# Nanobody variants against ribosome-binding factor A

Target, ribosome-binding factor A from candidate-phyla bacteria: MATNRIKQINALLQSQLSRLLLKELDFKEGIIATVIKVDTTKDLSICRVFLSVMPEKETRETLKFLRRNVVSLQMALNKKVFLRKTPKLVFLPYQETEEIRVEKLLEEL

Starting nanobody (VHH, 113 residues): DVQLVESGGGLVQPGGSLRLSCAASESIYSGRQRAWYRQGPGEQRELVAVIFKSGSTAYADSVKGRFTISRDNAKNMVYLLMSNLRPEDTAVYYCNRGYEGPWGQGTQVTVSS

The predicted pose of the binder on its target:
């Protein structure tokens, strides 16, 4: 099924990107960047990578750092994945929905 | 402060070889990411090769199989061995830590008969 293939591609990309970020990149000291999810277009042209950055105040600069490294990350990703076309990476901040935030507040009561 | 100095460029015939060097002037942390870029006349600077923190490497398709990036952590040196050079490899070559930190003056590589 076409939907199953995109899910498999997303899982592969998330796994490989998580490893690359953890083991390969020189993040500024004290920064933790976590791949929360990826969303790859059906034509494999774009992969949206949603990141959580700690501390949160460093999110903007960390996304800038990743965008400046996107070519090297894509080169490394090409070595790890056997796709006809490696999608272009777009790094985005992950934002909690209002529903999740409200549920967390209720759990703390 | 950290300064990266490129050297080893020159004039070479097609099919020839050169080794570029990237020296750090001060204590850059050994094992840090380093990359080679090149810029032809009127062109944007392009990434050619990278050596990552772990020591793994990656290359632009245009240079795969011909160029090899390596490093000597004891000397704080990074090298680019270029073989089977072609006229389209003519450019100023720069060493950088992935667009972070200062750019040097670069080293000119000219491939011409």
């Amino acid at each position: 099924m076409a939907t199953n293939r995109i899910k498999q591609i997303n899982a592969l990309l998330q796994s490989q990107l998580s490893r690359l970020l953890l083991k390969e990149l020189d993040f500024k000291e004290g920064i933790i960047a976590t791949v929360i999810k990826v969303d790859t277009t059906k034509d494999l042209s774009i992969c949206r990578v949603f990141l959580s950055v700690m501390p949160e105040k460093e999110t903007r600069e960390t996304l800038k750092f990743l965008r400046r490294n996107v070519v090297s990350l894509q080169m490394a990703l090409n070595k790890k994945v056997f796709l006809r076309k490696t999608p272009k990476l777009v790094f985005l901040p992950y934002q909690e929905t209002e529903e999740i935030r409200v549920e967390k507040l209720l759990e703390e009561l | 402060d950290v300064q990266l100095v490129e050297s080893g460029g020159g004039l070479v015939q097609p099919g020839g070889s050169l080794r570029l060097s990237c020296a750090a002037s001060e204590s850059i942390y050994s094992g840090r990411q380093r990359a080679w870029y090149r810029q032809g006349p009127g062109e944007q600077r392009e990434l050619v090769a990278v050596i990552f923190k772990s020591g793994s490497t990656a290359y632009a398709d245009s240079v795969k199989g011909r160029f090899t990036i390596s490093r000597d952590n004891a000397k704080n040196m990074v090298y680019l061995l270029m073989s089977n050079l072609r006229p389209e490899d003519t450019a100023v070559y720069y060493c950088n830590r992935g667009y972070e930190g200062p750019w040097g003056q670069g080293t000119q590589v000219t491939v011409s008969s």

The site on the target comprised helical residues Leu20, Lys23, Glu24, Phe65, Arg68, Asn69, Val71, Ser72, Met75, Ala76 and Asn78 to Lys80, plus loop residues Leu25 and Asp26. The starting nanobody met it mostly through CDR2, with further contacts from CDR1 and framework Leu47. Numbering is sequential along each chain, not by an antibody scheme. All structures and outcomes here were computed, and none was verified experimentally.

## F52M

Replacing Phe52 in CDR2 with methionine made predicted affinity far lower. The phenyl ring had rested against target Glu24, Ser72 and Ala76, and without it the nanobody could not be placed reliably. A flexible chain may be a poor substitute for a flat ring spanning these parts of the site. The starting design remained the current lead.

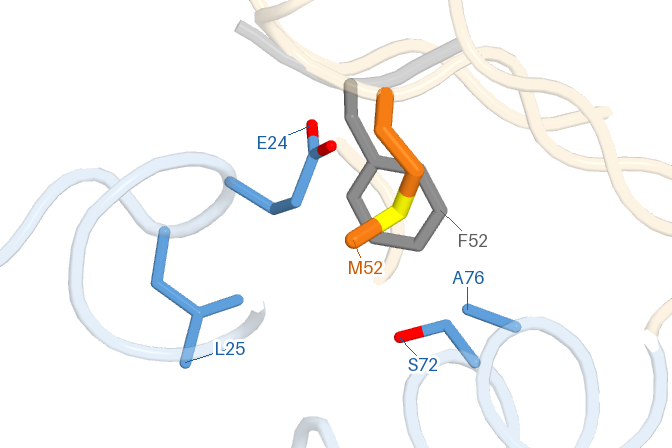
F52M near target Glu24, Leu25, Ser72 and Ala76, with the old side chain gray, the new one orange and target residues blue. The close-ups each come from a single predicted structure, whose polar contacts are dashed; a bond that most other predictions lack is treated as absent in the text.

## Y99N

This CDR3 variant ranked better and became the current lead. Tyr99 had only grazed target Arg68, whereas asparagine lay against that residue and hydrogen-bonded to its backbone. The short amide probably suited a backbone group that the bulky ring could not engage.

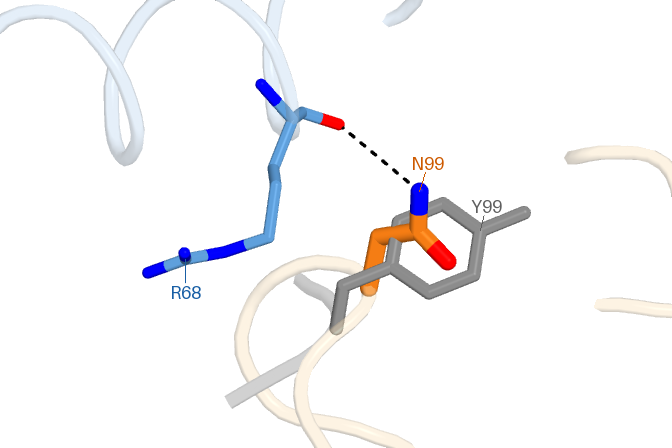
Y99N beside target Arg68.

## T57N+G98N

The pair was superior by the score, and both changes were carried forward. In CDR2, Asn57 preserved threonine's backbone hydrogen bond to target Lys79. In CDR3, Gly98 had scarcely reached the target, but Asn98 contacted target Phe65 and made backbone hydrogen bonds with Arg68 and Asn69. The new contacts offer a plausible explanation, although neither change was tested alone.

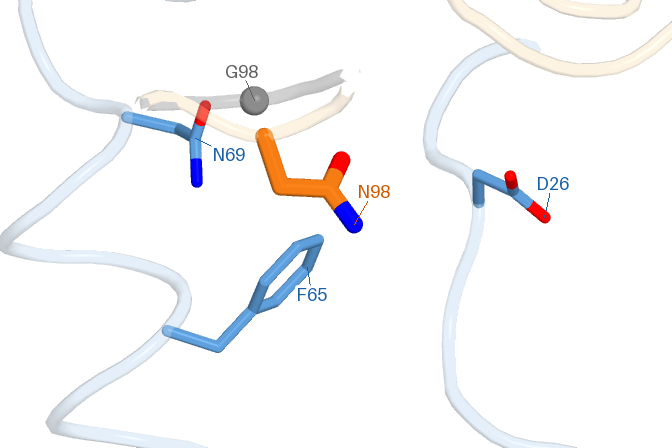
G98N with target Asp26, Phe65 and Asn69.

## F52L+S54A+N57R

Predicted affinity was lower with these three CDR2 changes, so they were dropped. Leu52 still touched target Glu24 but no longer reached Ser72 or Ala76. Ala54 lacked serine's hydroxyl and met Glu24 through a backbone hydrogen bond and close contact, while Arg57 kept the backbone bond to target Lys79. Binder Lys53 also lost its hold on target Leu25. Reduced coverage at position 52 may have contributed, but the effects could not be separated.

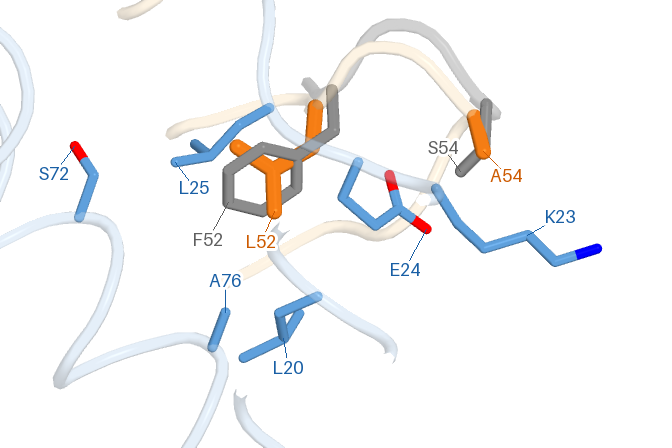
F52L and S54A among target Leu20, Lys23, Glu24, Leu25, Ser72 and Ala76.

## N99Y

Restoring tyrosine at position 99 gave a variant that ranked worse, and asparagine stayed. The hydrogen bond and packing with target Arg68 disappeared, leaving Tyr99 without a consistent partner. Binder Lys53 also stopped packing against target Glu24 and Leu25. Asparagine was thus preferred over tyrosine in both backgrounds.

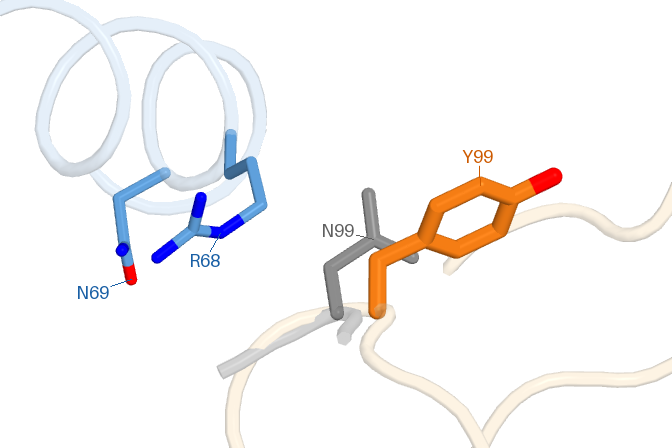
N99Y near target Arg68 and Asn69.

## F52P

Proline at position 52 was far inferior by the score and was discarded. No dependable complex was predicted. Proline could hardly cover target Glu24, Ser72 and Ala76 as phenylalanine had, and its constrained backbone may also have distorted CDR2.

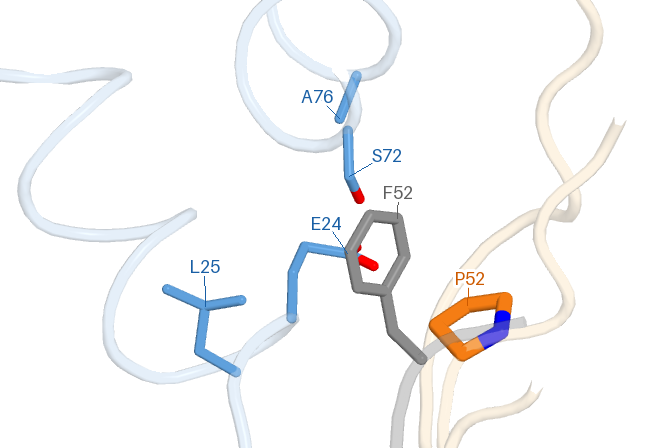
F52P with target Glu24, Leu25, Ser72 and Ala76.

## S56H+N57Y+A58Y

This CDR2 variant ranked worse than the current lead and was set aside. His56 retained a hydrogen bond to target Glu24 and added packing there, and Tyr58 extended alanine's contact with target Met75 to Ala76 and Lys79. However, Tyr57 lost the backbone bond to target Lys79, and binder Lys53 lost both its backbone bond to target Glu24 and its contact with Leu25. Three adjacent rings may have displaced the loop, trading backbone bonds for side-chain contact.

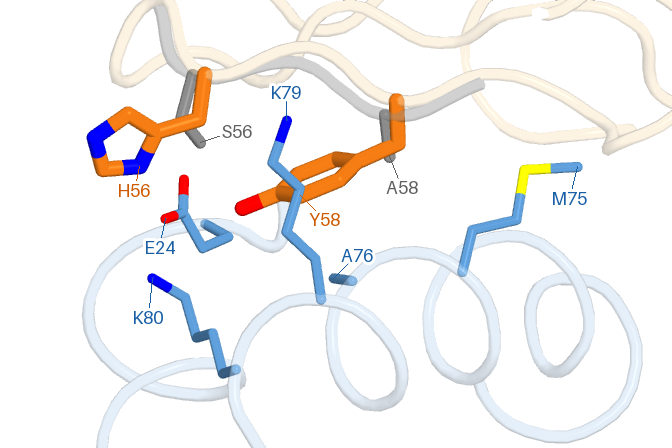
A58Y and S56H near target Glu24, Met75, Ala76, Lys79 and Lys80.

## S56Y

Tyrosine at position 56 raised predicted affinity, making this variant the current lead. Serine had hydrogen-bonded to target Glu24. Tyrosine instead settled against target Leu20, Ala76, Lys79 and Lys80 and bonded to the Ala76 backbone. Its ring presumably suited the nonpolar surface offered by leucine, alanine and the lysine stems, while its hydroxyl could satisfy a polar group.

Elsewhere, binder Gln33 and Ser54 gained backbone bonds to target Asp26 and Glu24, respectively, and binder Phe52 reached target Leu25. Binder Lys53, Arg97 and Asn98 lost contacts with target Leu25, Asp26 and Phe65, respectively.

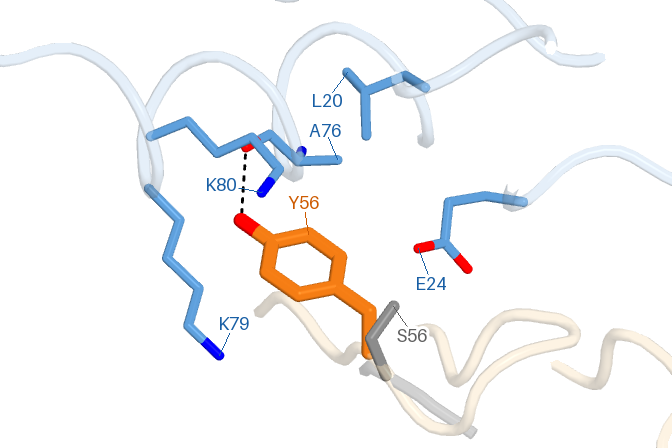
S56Y among target Leu20, Glu24, Ala76, Lys79 and Lys80.

## Q33P

This CDR1 change was inferior by the score and was not kept. Gln33 had made a backbone hydrogen bond with target Asp26 and another bond to Asn69, whereas proline, which has no hydrogen-bond donor, only leaned on target Leu25. Binder Arg32 shifted its packing from target Asp26 to Phe65, and binder Glu100 lost a salt bridge to target Arg68. A new salt bridge from binder Lys53 to target Asp26 apparently did not compensate in this background.

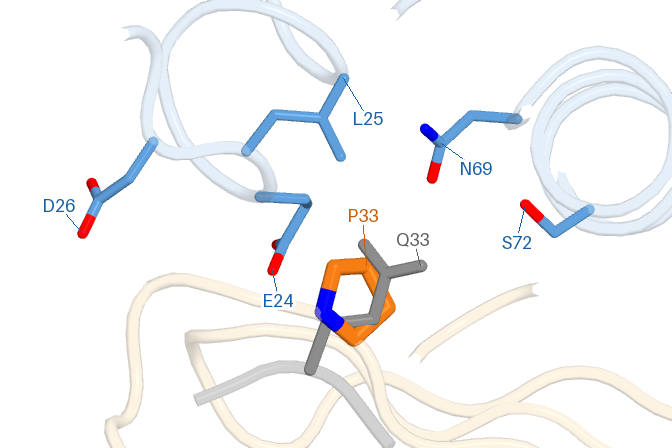
Q33P near target Glu24, Leu25, Asp26, Asn69 and Ser72.

## F52I+Y56W

Predicted affinity was far lower for this pair, and the current lead stood. The binding position became uncertain once both CDR2 rings were replaced. Isoleucine may not have covered the surface under Phe52, and tryptophan is larger than tyrosine and lacks its hydroxyl. Because other changes at position 52 had been costly alone, the result said little about Trp56 itself.

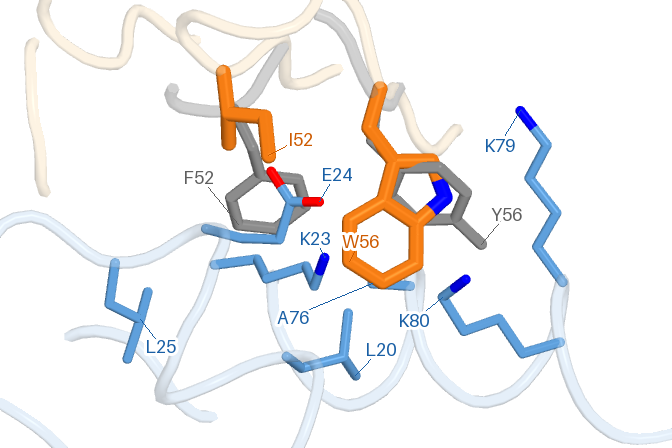
Y56W and F52I laid onto the earlier design's pose, with target Leu20, Glu24, Leu25, Ala76, Lys79 and Lys80.

## V50A+Y56V+A58D

These CDR2 changes ranked far worse and were dropped, with no trustworthy arrangement of the two proteins emerging. They shortened the side chain touching target Ser72, removed the Tyr56 ring, and put a charge where Ala58 had met nonpolar target Met75 and Ala76. Any of the three could have been responsible.

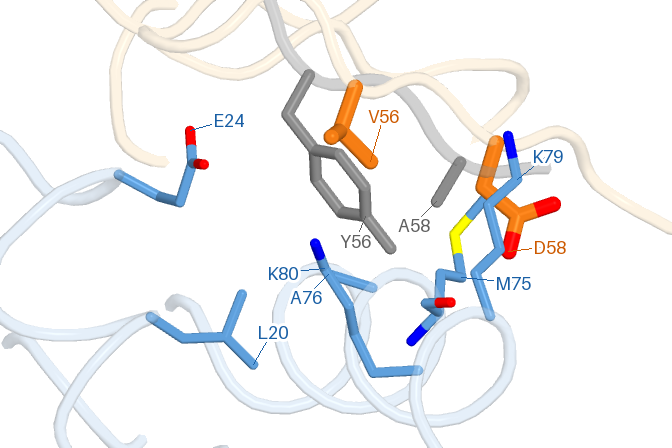
Y56V and A58D near target Leu20, Glu24, Met75, Ala76, Lys79 and Lys80.

## A58V

Valine at position 58 left the ranking about the same, so alanine was retained. Both residues contacted target Met75 and Ala76. Binder residues 97 to 99 regained contacts with target Asp26, Phe65 and Arg68, while binder Gln33, Tyr56 and Asn57 each lost one. The position seemed to accept a slightly larger nonpolar group without net benefit.

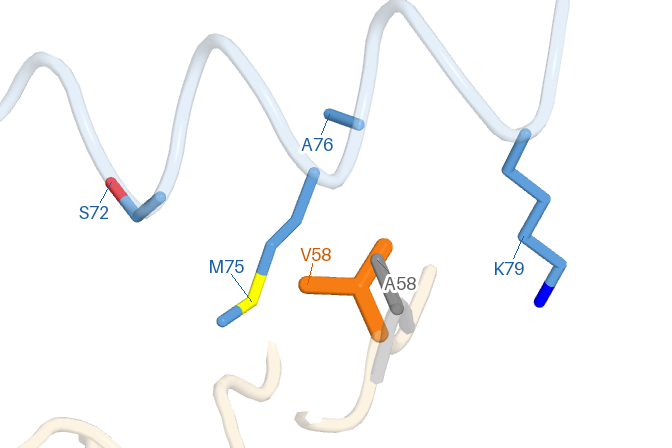
A58V with target Ser72, Met75, Ala76 and Lys79.

## Y59F

Predicted affinity was essentially unchanged, and Tyr59 stayed. Either ring at this CDR2 position only brushed target Met75, suggesting that the hydroxyl contributed little. Binder Lys53 lost its backbone bond to target Glu24 at no evident cost.

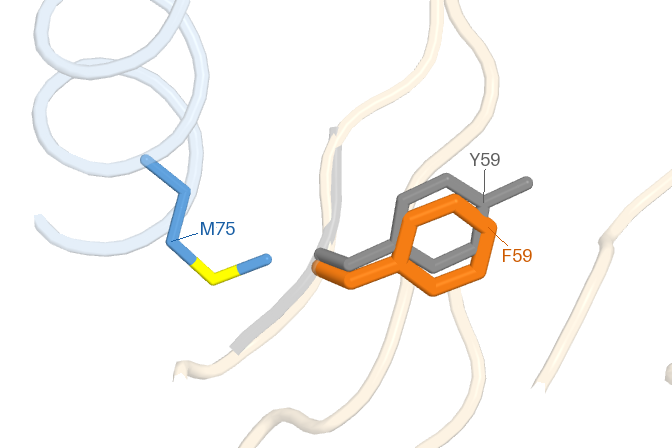
Y59F beside target Met75.

## N57D

This variant was comparable to the current lead by the score and did not replace it. Asp57 kept the backbone bond to target Lys79 and turned asparagine's second hydrogen bond into a salt bridge, while binder Arg32 lost packing against target Asp26. An ion pair exposed to water often gains little over a neutral hydrogen bond, which may have applied here.

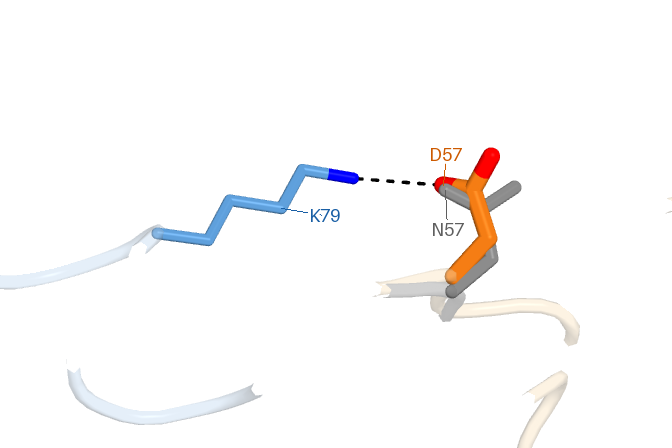
N57D beside target Lys79.

## A58H

Histidine at position 58 ranked far worse and was rejected. Alanine had fitted against target Met75 and Ala76, but the variant yielded no credible binding mode. A polar ring may be ill suited to that nonpolar patch. Size alone was an incomplete explanation, since an earlier variant containing Tyr58 had stayed docked.

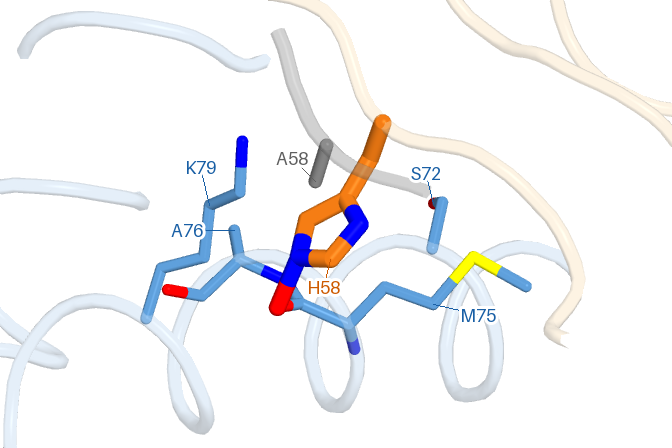
A58H with target Ser72, Met75, Ala76 and Lys79.

## I28K+S30A+Q33P

Predicted affinity was higher with these three CDR1 changes, and the variant became the current lead. Positions 28 and 30 had no stable contact with the target before or after. Pro33 gave up glutamine's hydrogen bonds and rested on target Asp26, while binder Asn98 recovered its contact with target Phe65 and its backbone bonds to Arg68 and Asn69.

Q33P alone had ranked worse, so its effect depended on context. One or both of the accompanying changes may have altered the loop's shape, but their contacts did not explain the gain.

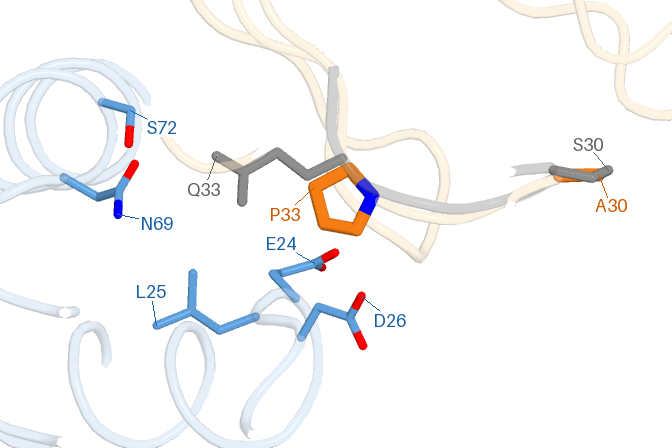
Q33P and S30A near target Glu24, Leu25, Asp26, Asn69 and Ser72.

## F52A

Alanine at position 52 was far inferior by the score, and phenylalanine was kept. Cutting the side chain to a methyl group removed the ring that had touched target Glu24, Leu25, Ser72 and Ala76, and the complex could no longer be modelled with confidence. This supported a role for the ring as a central anchor.

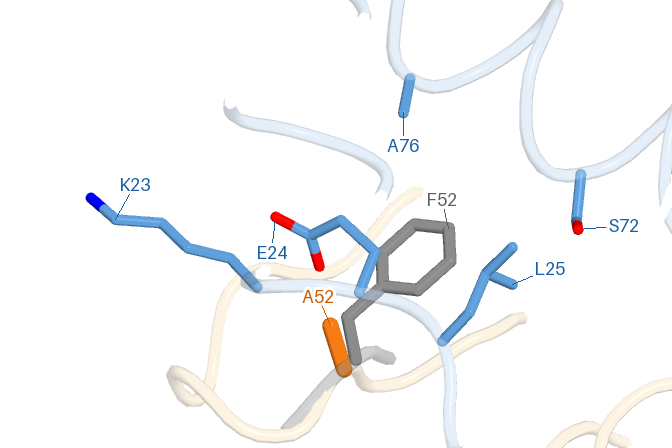
F52A among target Lys23, Glu24, Leu25, Ser72 and Ala76.

## K53R+S54P

The pair made predicted affinity far lower and was not carried forward. Binder Lys53 and Ser54 had both made backbone hydrogen bonds with target Glu24, reinforced by lysine packing and a further serine hydrogen bond. No reliable placement survived. Arginine preserves the charge, whereas proline removes both the hydroxyl and the backbone NH, making it the likelier cause, though neither change was isolated.

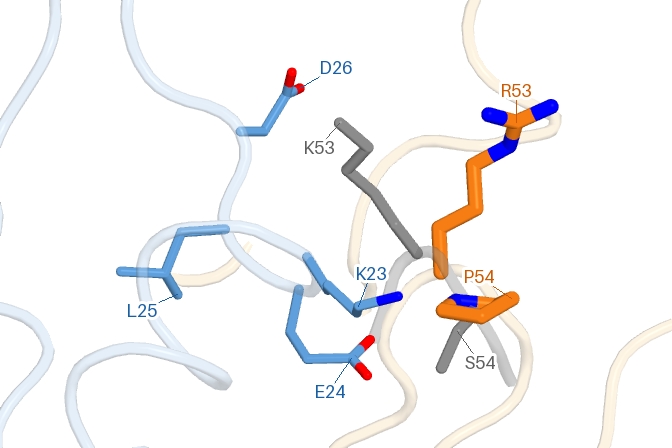
K53R and S54P laid onto the earlier design's pose, with target Lys23, Glu24, Leu25 and Asp26.

## P33G+F52V

This variant ranked far worse, with no well-defined complex, and the current lead was unchanged. Glycine removed the ring that had rested on target Asp26 and may have loosened CDR1, while valine offered much less surface than Phe52. The outcome matched other replacements at position 52, leaving the effect of Gly33 unknown.

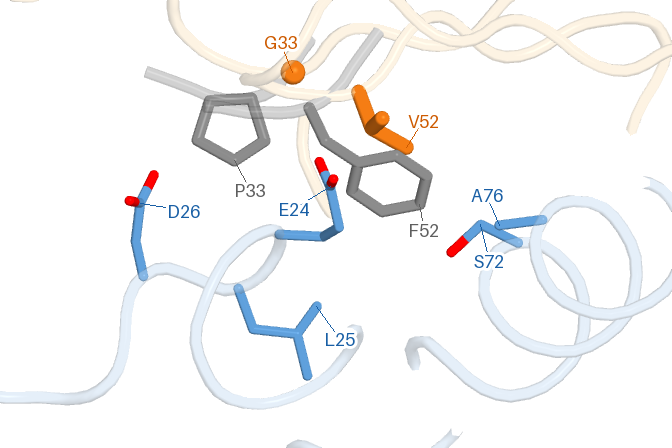
F52V and P33G near target Glu24, Leu25, Asp26, Ser72 and Ala76.

## Final design and what the target favors

The best design carried I28K+S30A+Q33P+S56Y+T57N+G98N+Y99N. It ranked far better than the starting nanobody, and its interface was predicted with confidence.

Final sequence: DVQLVESGGGLVQPGGSLRLSCAASESKYAGRPRAWYRQGPGEQRELVAVIFKSGYNAYADSVKGRFTISRDNAKNMVYLLMSNLRPEDTAVYYCNRNNEGPWGQGTQVTVSS

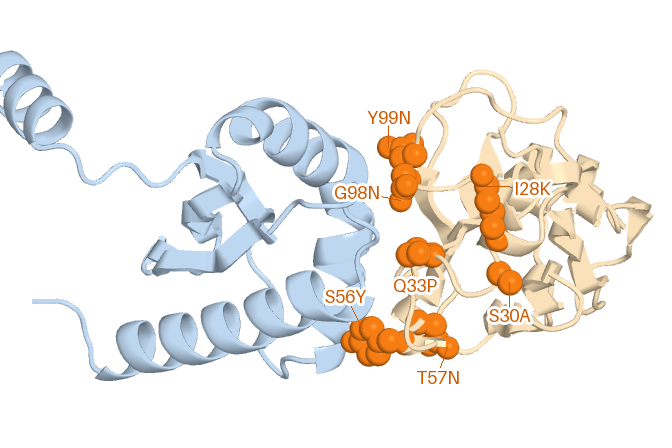
The final complex, with the target pale blue, the binder pale orange and side chains that differ from the start as orange spheres.

The predictions favored an interface built on two CDR2 rings: phenylalanine at 52 across target Glu24, Leu25, Ser72 and Ala76, and tyrosine at 56 against target Leu20, Ala76, Lys79 and Lys80. Between them, binder Lys53 and Ser54 held target Glu24 with hydrogen bonds. Asparagine and aspartate served equally at 57 opposite target Lys79, as did small nonpolar alanine and valine at 58 opposite target Met75. Binder Leu47 and Val50 supplied further packing around target Ser72.

In CDR3, a short amide was favored at 99 to reach the backbone of target Arg68, flanked by Asn98 and by a salt bridge from Glu100 to the same arginine. In CDR1, Arg32 paired with target Asp26, and Pro33 was favored only in the company of Lys28 and Ala30.

The predictions argued most strongly against replacing Phe52, since every variant that did so ranked worse. They also disfavored histidine at 58, tyrosine at 99 and, on the evidence of combined changes only, proline at 54, aspartate at 58 and a run of bulky rings from 56 to 58.